Designing a minibinder for the ferric uptake regulation protein

An arginine at the start of a helix is the landmark of this site on the bacterial ferric uptake regulation protein, which controls genes in response to iron. A second arginine lies two positions along, and nearby is a stretch rich in phenylalanine and leucine. Every structure and binding outcome here is computed, and none has been measured.

The target sequence: MKFTLNPVEFFRILRLPVNLKAHFLGKEEKTFIEFLRRTGQKVTRARCLVLEEVYRHHDHFDAEALYQRLEKRRAGVSRATVYRTLSLLDRSGLVRKMDLGEARSLYEHVLGHPHHDHLICVSCGRIFEFEHPGIEEIQNQICAQHGFEMHSHTQQIFGRCRDCRAGRSPAETS

The starting binder, 69 residues long: MKLEFEEIDDEDAQPGERIHQSELDLPDRTILIWLAVNAEGELTVSVLVLDKDGDAVEFENVPVGKVLQ

In silico complex, binder last:
Amino acid sequence: MKFTLNPVEFFRILRLPVNLKAHFLGKEEKTFIEFLRRTGQKVTRARCLVLEEVYRHHDHFDAEALYQRLEKRRAGVSRATVYRTLSLLDRSGLVRKMDLGEARSLYEHVLGHPHHDHLICVSCGRIFEFEHPGIEEIQNQICAQHGFEMHSHTQQIFGRCRDCRAGRSPAETS
Amino acid sequence: MKLEFEEIDDEDAQPGERIHQSELDLPDRTILIWLAVNAEGELTVSVLVLDKDGDAVEFENVPVGKVLQ
């Protein structure tokens, strides 16, 4: 069924912004929408909601935690749609599934983010980002010494965070 | 100028959800508008703005509430 509305009245009655903001979306969001259109995928409201949540303010995210946040906000997005949209984001090259063994479906952003090294707590799964220019200098030196052309690199340090270490030694705190 | 809403078969719609879409093509932008009514009768309005190159520049999602009267 089709119907027609006056746009000025529509936005005014619903209290929607008549003068929509320009440039609220980042380059990554623009790239994803272009990817959907270029590959014949539909631009749906649900995919836009997932995309917004992905880029809300995280460098990496757990797929199930992302779904729970959308469900808590009552966004009306199914678990299947979340995983389908993350698959599309991975195909677009905008996110990368992190290979942390048999853990949850963890993803990190690829484009537009500075490289960060990770401390990974093997007990609770928390990820702490760090950055030190001296580390990258050493990596470059090692590559030069071996005549190696570096295309990419990651550094992950696995251990136990402060909170988990305290939990393993209850006699030390209370 | 008129907003024409058409019910769509949205592959990402939840069971019982009905979605109407309007596309407004302007010289310098395209505006996609979704009216989504869930199985409980709650309306949400979503708006996506694309610039002339097809790049998304804004997205808004506004829960309106129960469809009344």

That arginine is the target's Arg45, and it begins paired with the binder's Glu17. Each trial makes its changes in the best binder so far, called the template, and is compared with it.

Does alanine in place of the binder's His20 leave predicted binding unchanged? Result: no, it goes down. The histidine, on the first strand, rests against the target's Phe3, while alanine keeps no steady contact. A few contacts appear elsewhere, but apparently do not make up for the lost ring. The starting design remains the template.

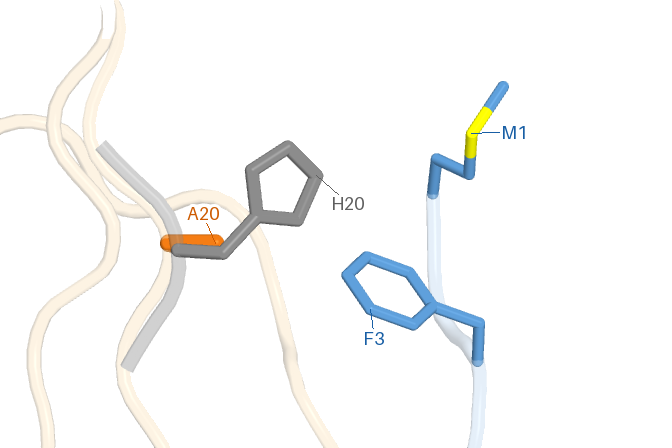
Alanine in place of His20 near the target's Met1 and Phe3, with the old side chain gray, the new one orange and target residues blue. Each close-up shows one of several predicted models, with close polar atoms joined by dashes; the discussion ignores those that don't recur across predictions.

Is a variant with aspartate in place of Glu6, glutamate in place of Ala56 and valine in place of Phe59 going to bind worse? Result: yes, it is predicted to, and it has no reliable docked position. In the template, Ala56 touches the target's Ile33, and Phe59 lies against the target's Phe24, Cys48, Leu49 and Glu52. Charging the first spot or shrinking the second could each be costly, but the trial cannot separate them.

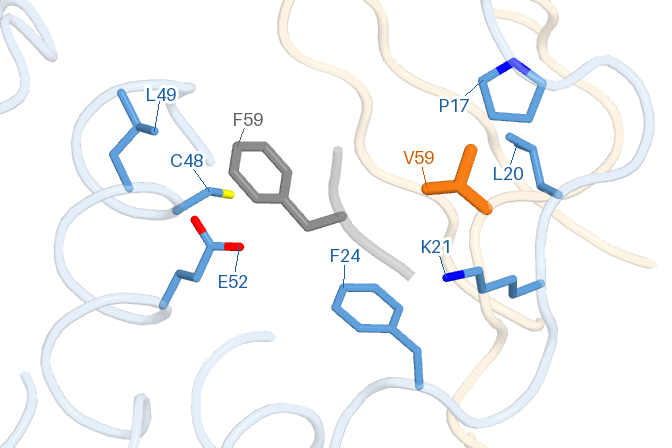
Valine in place of Phe59, laid onto the template's pose, near the target's Phe24, Cys48, Leu49 and Glu52.

Does predicted binding survive asparagine in place of Lys2, tyrosine in place of Glu6 and glutamine in place of Asp10 intact? Result: no, it weakens. The original loop residues touch the target's Thr4, Lys2 and Thr44 respectively. The variant cannot be placed with confidence, so there are no new contacts to explain the loss.

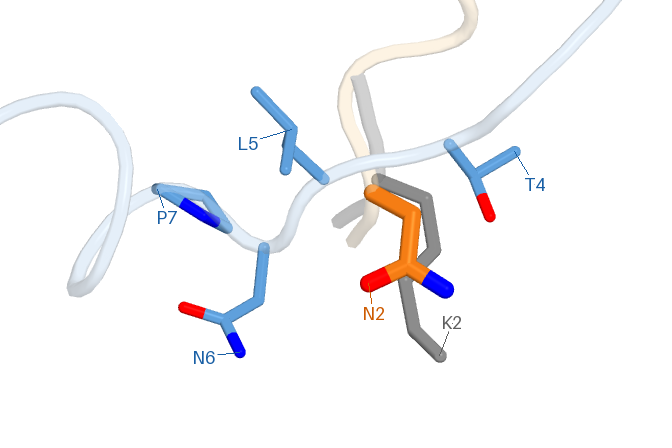
Asparagine in place of Lys2, near the target's Thr4, Leu5, Asn6 and Pro7.

Do methionine in place of Gln14 and alanine in place of Glu58 weaken or strengthen binding? Result: they strengthen it in the prediction. Met14 keeps the glutamine's contacts with the target's Gly76 and Ser78 and adds Val77, a natural partner for a greasy chain. Ala58 gives up the glutamate's hold on the target's Leu20 and Lys21, while the binder's neighboring Phe59 gains a backbone hydrogen bond to the target's His23. Either change could be responsible, and both enter the template.

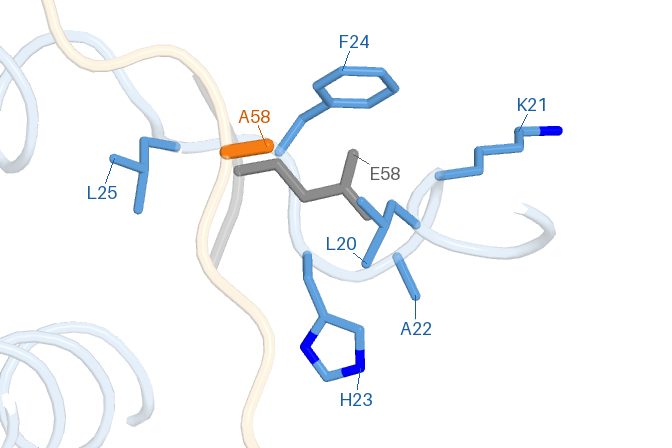
Alanine in place of Glu58, beside the target's loop from Leu20 to Leu25.

Does phenylalanine in place of Leu50 leave binding unchanged? Result: no, predicted binding goes up. On the binder's third strand, leucine only grazes the target's Arg37, whereas phenylalanine settles against both Arg37 and Ile33. A flat ring can cover an aliphatic side chain and lie along an arginine, which probably explains the gain. Phe50 joins the template.

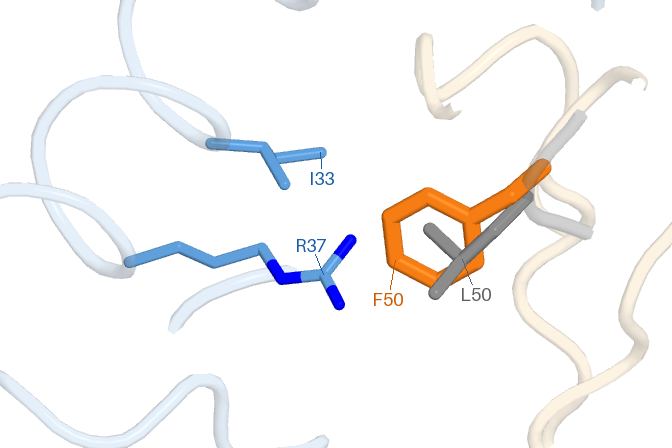
Phenylalanine in place of Leu50, with the target's Ile33 and Arg37.

Will phenylalanine in place of Leu48 and glycine in place of Glu60 make the binder worse? Result: yes, predicted binding is far worse, with no dependable pose. Leu48 already meets the target's Ile33, so a ring may crowd that spot. Glu60 hardly touches the target, but glycine could loosen the strand that carries it.

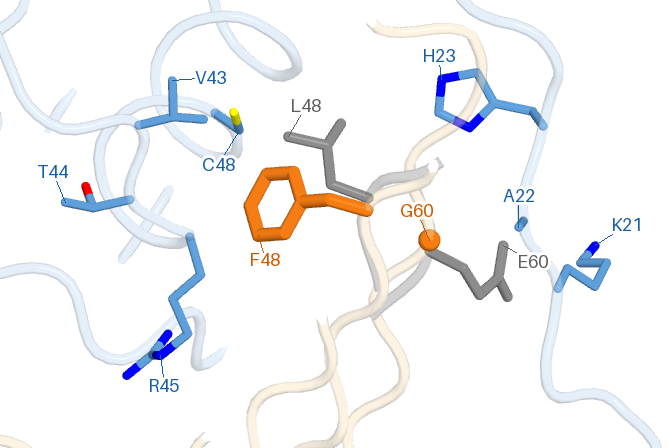
Phenylalanine in place of Leu48 and glycine in place of Glu60, with the target's Lys21 to His23, Val43 to Arg45 and Cys48.

Does binding come through tyrosine in place of Phe5, methionine in place of Glu60 and alanine in place of Val62 intact? Result: yes, and it is predicted to improve. The binder shifts, and Met60 lies against the target's Phe11, Leu20 and Ala22, where glutamate only brushed the nearby loop. Ala62 also meets the target's Leu20, while Tyr5 loses the phenylalanine's backbone bond and packing near the target's N terminus. The new hydrophobic contacts plausibly outweigh that loss, though no change is tested alone. All three go into the template.

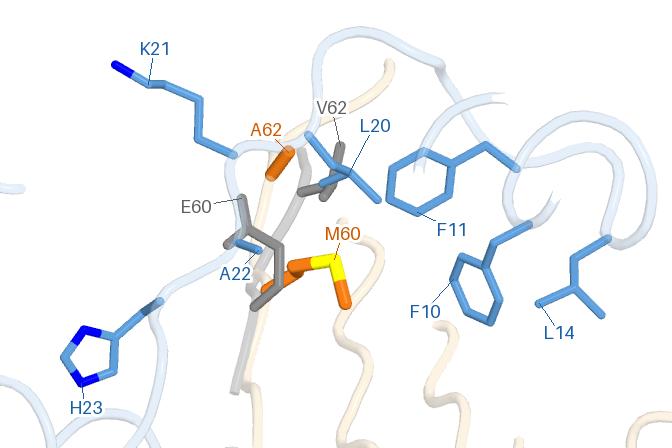
Methionine in place of Glu60 and alanine in place of Val62, near the target's Phe10, Phe11, Leu14 and Leu20 to His23.

Does lysine in place of Glu17 weaken or strengthen binding? Result: it weakens predicted binding sharply. The glutamate forms a salt bridge with the target's Arg45, and lysine puts a positive charge beside that same arginine. The binder shifts, and its Asp12 and Trp34 slip off the target's Thr44 and Val43. With only one change made, trading attraction for repulsion is the likely cause.

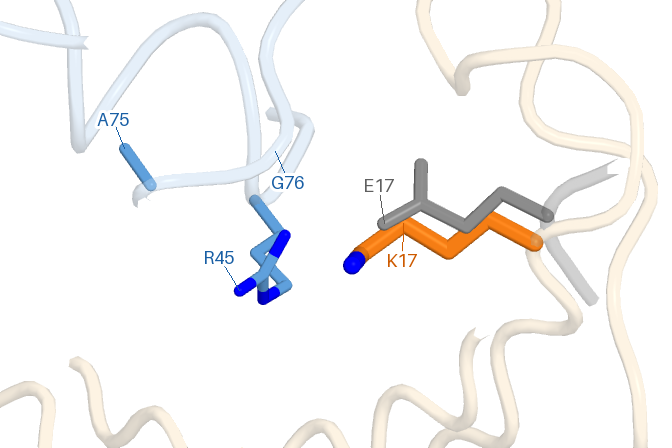
Lysine in place of Glu17, near the target's Arg45, Ala75 and Gly76.

Is binding unchanged by valine in place of Ile31, serine in place of Ala58 and glutamate in place of Asn61? Result: no, it goes down in the prediction. Glu61 turns a hydrogen bond with the target's Arg45 into a salt bridge, and Ser58 still touches the target's Phe24. The pose moves, however, and the shorter Val31 loses the target's Phe10 and Leu14. That lost packing may count for more than the new charge pair.

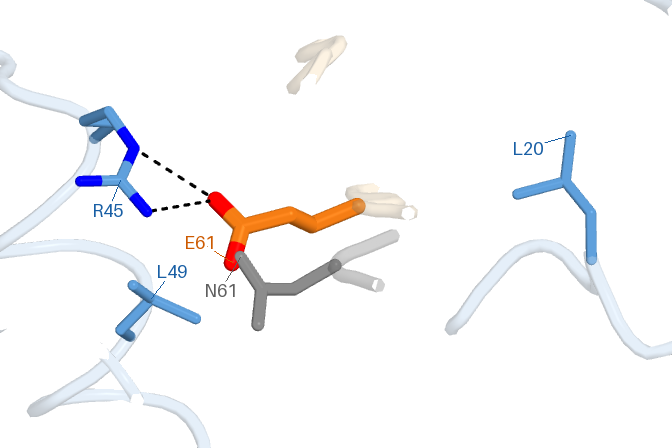
Glutamate in place of Asn61, with the target's Leu20, Arg45 and Leu49.

Is a variant with phenylalanine in place of Leu48 and valine in place of Phe59 going to bind worse? Result: yes, far worse by prediction, and no trustworthy pose emerges. The changes disturb the template's packing against the target's Ile33 and against its Cys48 and Leu49. Each has appeared before in a variant that could not be placed, which casts suspicion on both without convicting either.

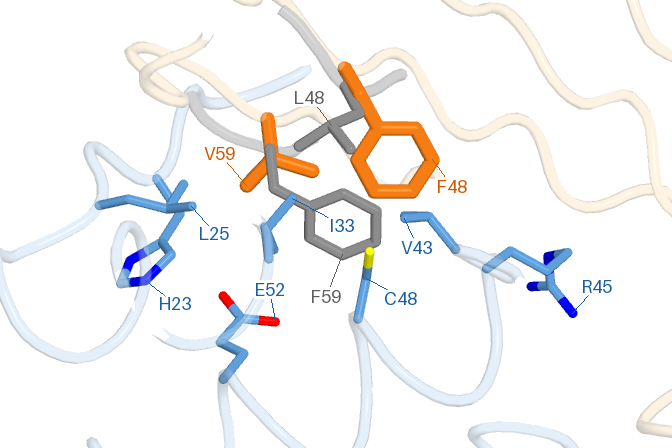
Valine in place of Phe59 and phenylalanine in place of Leu48, laid onto the template's pose, near the target's Ile33, Arg45, Cys48 and Glu52.

Does binding survive glutamate in place of Asp10, aspartate in place of Glu17 and glutamate in place of Phe50 intact? Result: no, it is predicted to weaken greatly. Glu10 loses the target's Thr44. Asp17 keeps its charge but no longer bridges to the target's Arg45, perhaps because it is too short. Glu50 pairs with the target's Arg37 but gives up the ring's packing on Ile33. The new salt bridge does not rescue the combination.

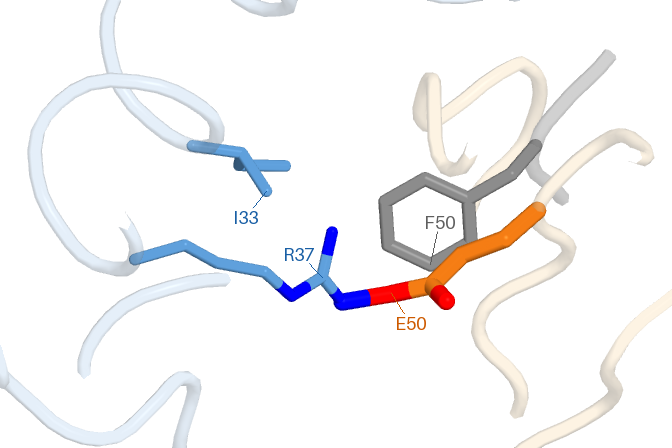
Glutamate in place of Phe50, with the target's Ile33 and Arg37.

Do threonine in place of Glu17, valine in place of Ile19 and isoleucine in place of Ala58 weaken or strengthen binding? Result: predicted binding weakens. Ile58 adds the target's Ala22 to its contact with Phe24, but neither Thr17 nor Val19 holds steadily to the target, and the binder shifts. The missing salt bridge to the target's Arg45 is again a plausible cost.

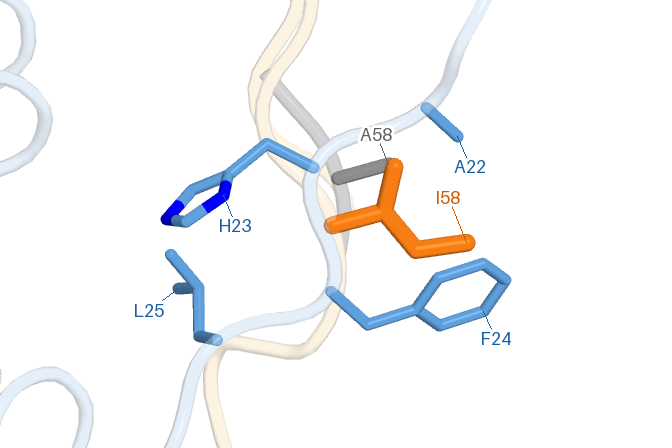
Isoleucine in place of Ala58, beside the target's Ala22, His23, Phe24 and Leu25.

Do asparagine in place of Asp12 and arginine in place of Met60 leave binding unchanged? Result: no, computed binding drops. Asp12 bridges to the target's Arg47 and Arg84 and hydrogen bonds with Thr44 and Thr81. Neutral asparagine makes hydrogen bonds to Thr44 and Arg47 but cannot form salt bridges. In a shifted pose, Arg60 leaves the methionine's hydrophobic patch for the target's Leu16 and His23. Both changes may contribute.

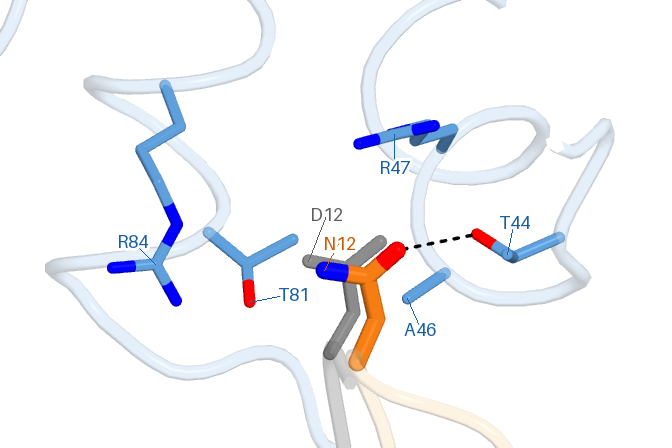
Asparagine in place of Asp12, among the target's Thr44, Ala46, Arg47, Thr81 and Arg84.

Will a variant with lysine in place of Glu11, asparagine in place of Arg29 and isoleucine in place of Val47 bind worse? Result: no, it is predicted to bind about equally, and the template stays. Lys11 loses the salt bridge to the target's Arg47, Asn29 loses a faint touch on the target's Leu5, and Ile47 no longer rests on the target's Phe10. The contacts do not explain the steady outcome, but it suggests that this salt bridge is dispensable.

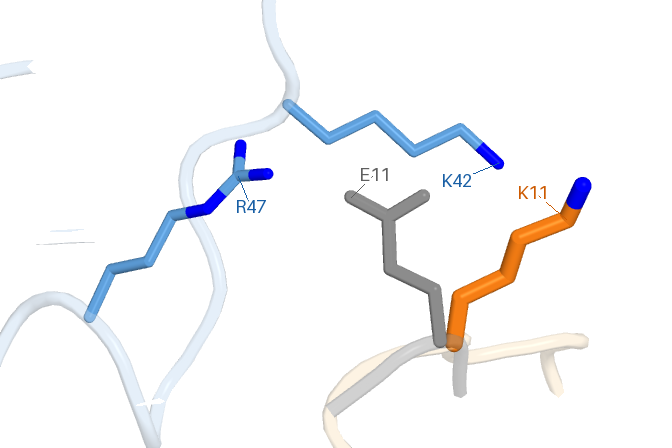
Lysine in place of Glu11, near the target's Lys42 and Arg47.

Does binding withstand glutamate in place of Ala36, leucine in place of Phe50 and leucine in place of Ala58? Result: no, predicted binding falls steeply, and the variant has no reliable pose. The two alanines sit against the target's Arg45 and Phe24, where larger side chains may not fit. Leu50 also undoes an earlier gain, so the blame cannot be assigned to one position.

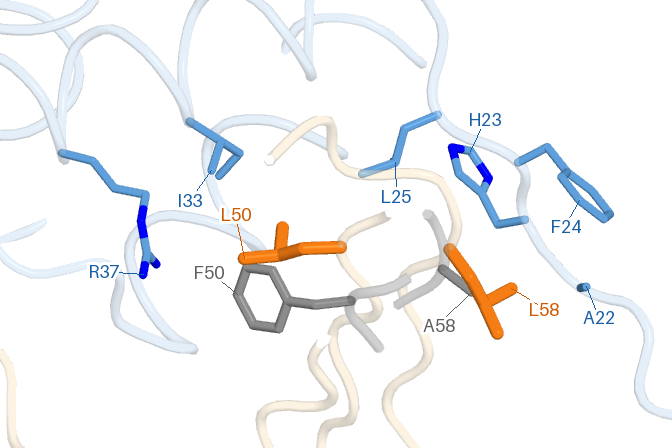
Leucine in place of both Ala58 and Phe50, with the target's Ala22 to Leu25, Ile33 and Arg37.

Do valine in place of Leu3 and arginine in place of Glu17 weaken or strengthen binding? Result: they weaken it greatly in the prediction. Val3 loses the leucine's contact with the target's Leu14, and Arg17 brings a like charge close to the target's Arg45. The binder moves, and its Glu11 and Asp12 lose contacts with the target's Arg47. This echoes lysine at position 17, so repulsion is the leading suspect.

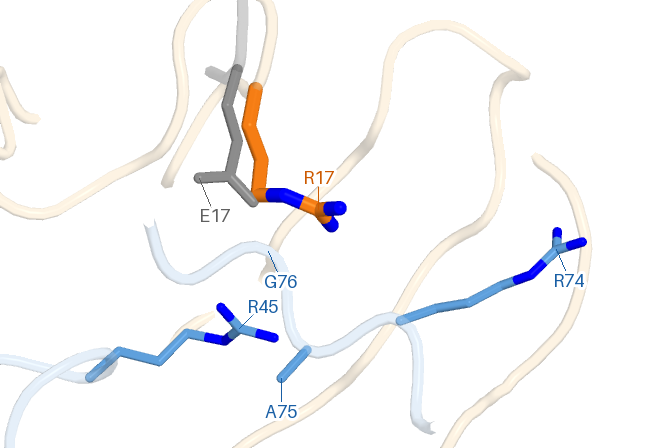
Arginine in place of Glu17, near the target's Arg45, Arg74, Ala75 and Gly76.

Is binding unchanged with leucine in place of Phe50 and tryptophan in place of Phe59? Result: no, it is predicted to go down. Trp59 keeps the phenylalanine's contacts, reaches the target's Arg45 and hydrogen bonds to its Glu52. But the binder's Asn61 loses its bond to Arg45, and Leu50 only skims the target's Arg37. Leucine has already fared worse than phenylalanine at 50, so the tryptophan's own effect remains open.

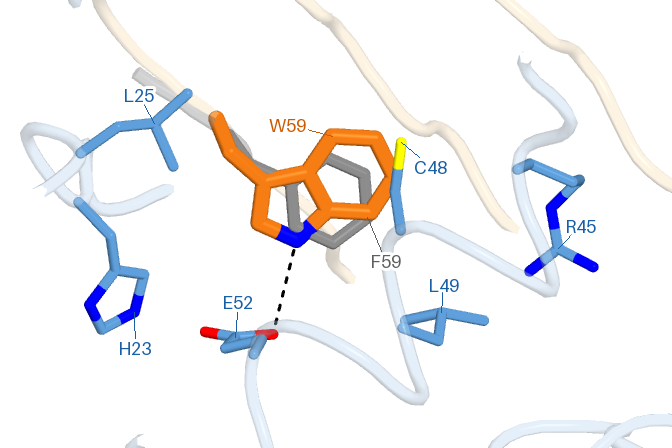
Tryptophan in place of Phe59, near the target's His23, Arg45, Cys48, Leu49 and Glu52.

Is a variant with glutamine in place of Glu11 and methionine in place of Phe50 going to bind worse? Result: yes, the prediction is worse. The pose shifts, Gln11 loses the salt bridge to the target's Arg47, and Met50 loses the target's Ile33 and scarcely reaches Arg37. Since a variant with lysine at 11 held steady, the missing ring is the likelier cause.

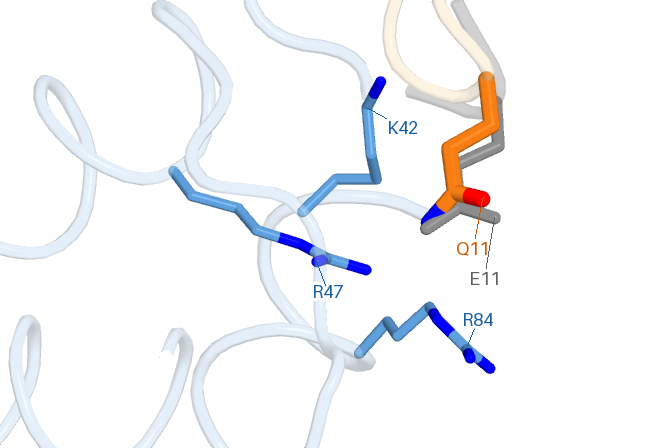
Glutamine in place of Glu11, near the target's Lys42, Arg47 and Arg84.

The best design overall is the template from the seventh trial, which carries Tyr5, Met14, Phe50, Ala58, Met60 and Ala62. It is predicted to bind far better than the start, with a confidently modelled interface.

The final sequence: MKLEYEEIDDEDAMPGERIHQSELDLPDRTILIWLAVNAEGELTVSVLVFDKDGDAVAFMNAPVGKVLQ

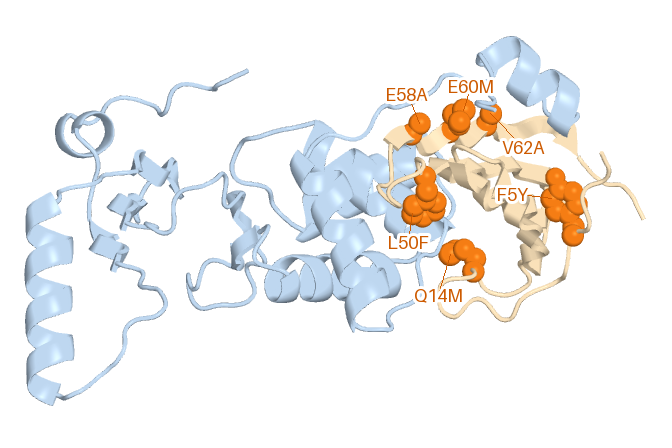
The whole final complex, with the target pale blue, the binder pale orange and side chains that differ from the start as orange spheres.

What does this target want from a binder? The predictions favor well-placed acids facing its arginines. The clearest case is glutamate at binder position 17, opposite the target's Arg45, which the binder's Trp34, Ala36, Ser46 and Asn61 also surround. Aspartate at 12, between the target's Arg47 and Arg84, looks worth keeping too, while the charge at 11 seems to matter less.

Elsewhere the predictions favor hydrophobic packing, above all phenylalanine at 50 against the target's Ile33 and Arg37. With less certainty, since these were changed in groups, they favor methionine at 14 by the target's Val77, isoleucine at 31 on its Phe10 and Leu14, and methionine at 60 on its Phe11, Leu20 and Ala22. The binder's fourth strand pairs with the backbone of the target's His23 and Leu25, and fares best with alanine at 58 and phenylalanine at 59.

The predictions argue against a positive charge at 17, giving up the ring at 50, and trimming His20 to alanine. Phenylalanine at 48 and valine at 59 are suspect as well, as no variant carrying either finds a reliable pose.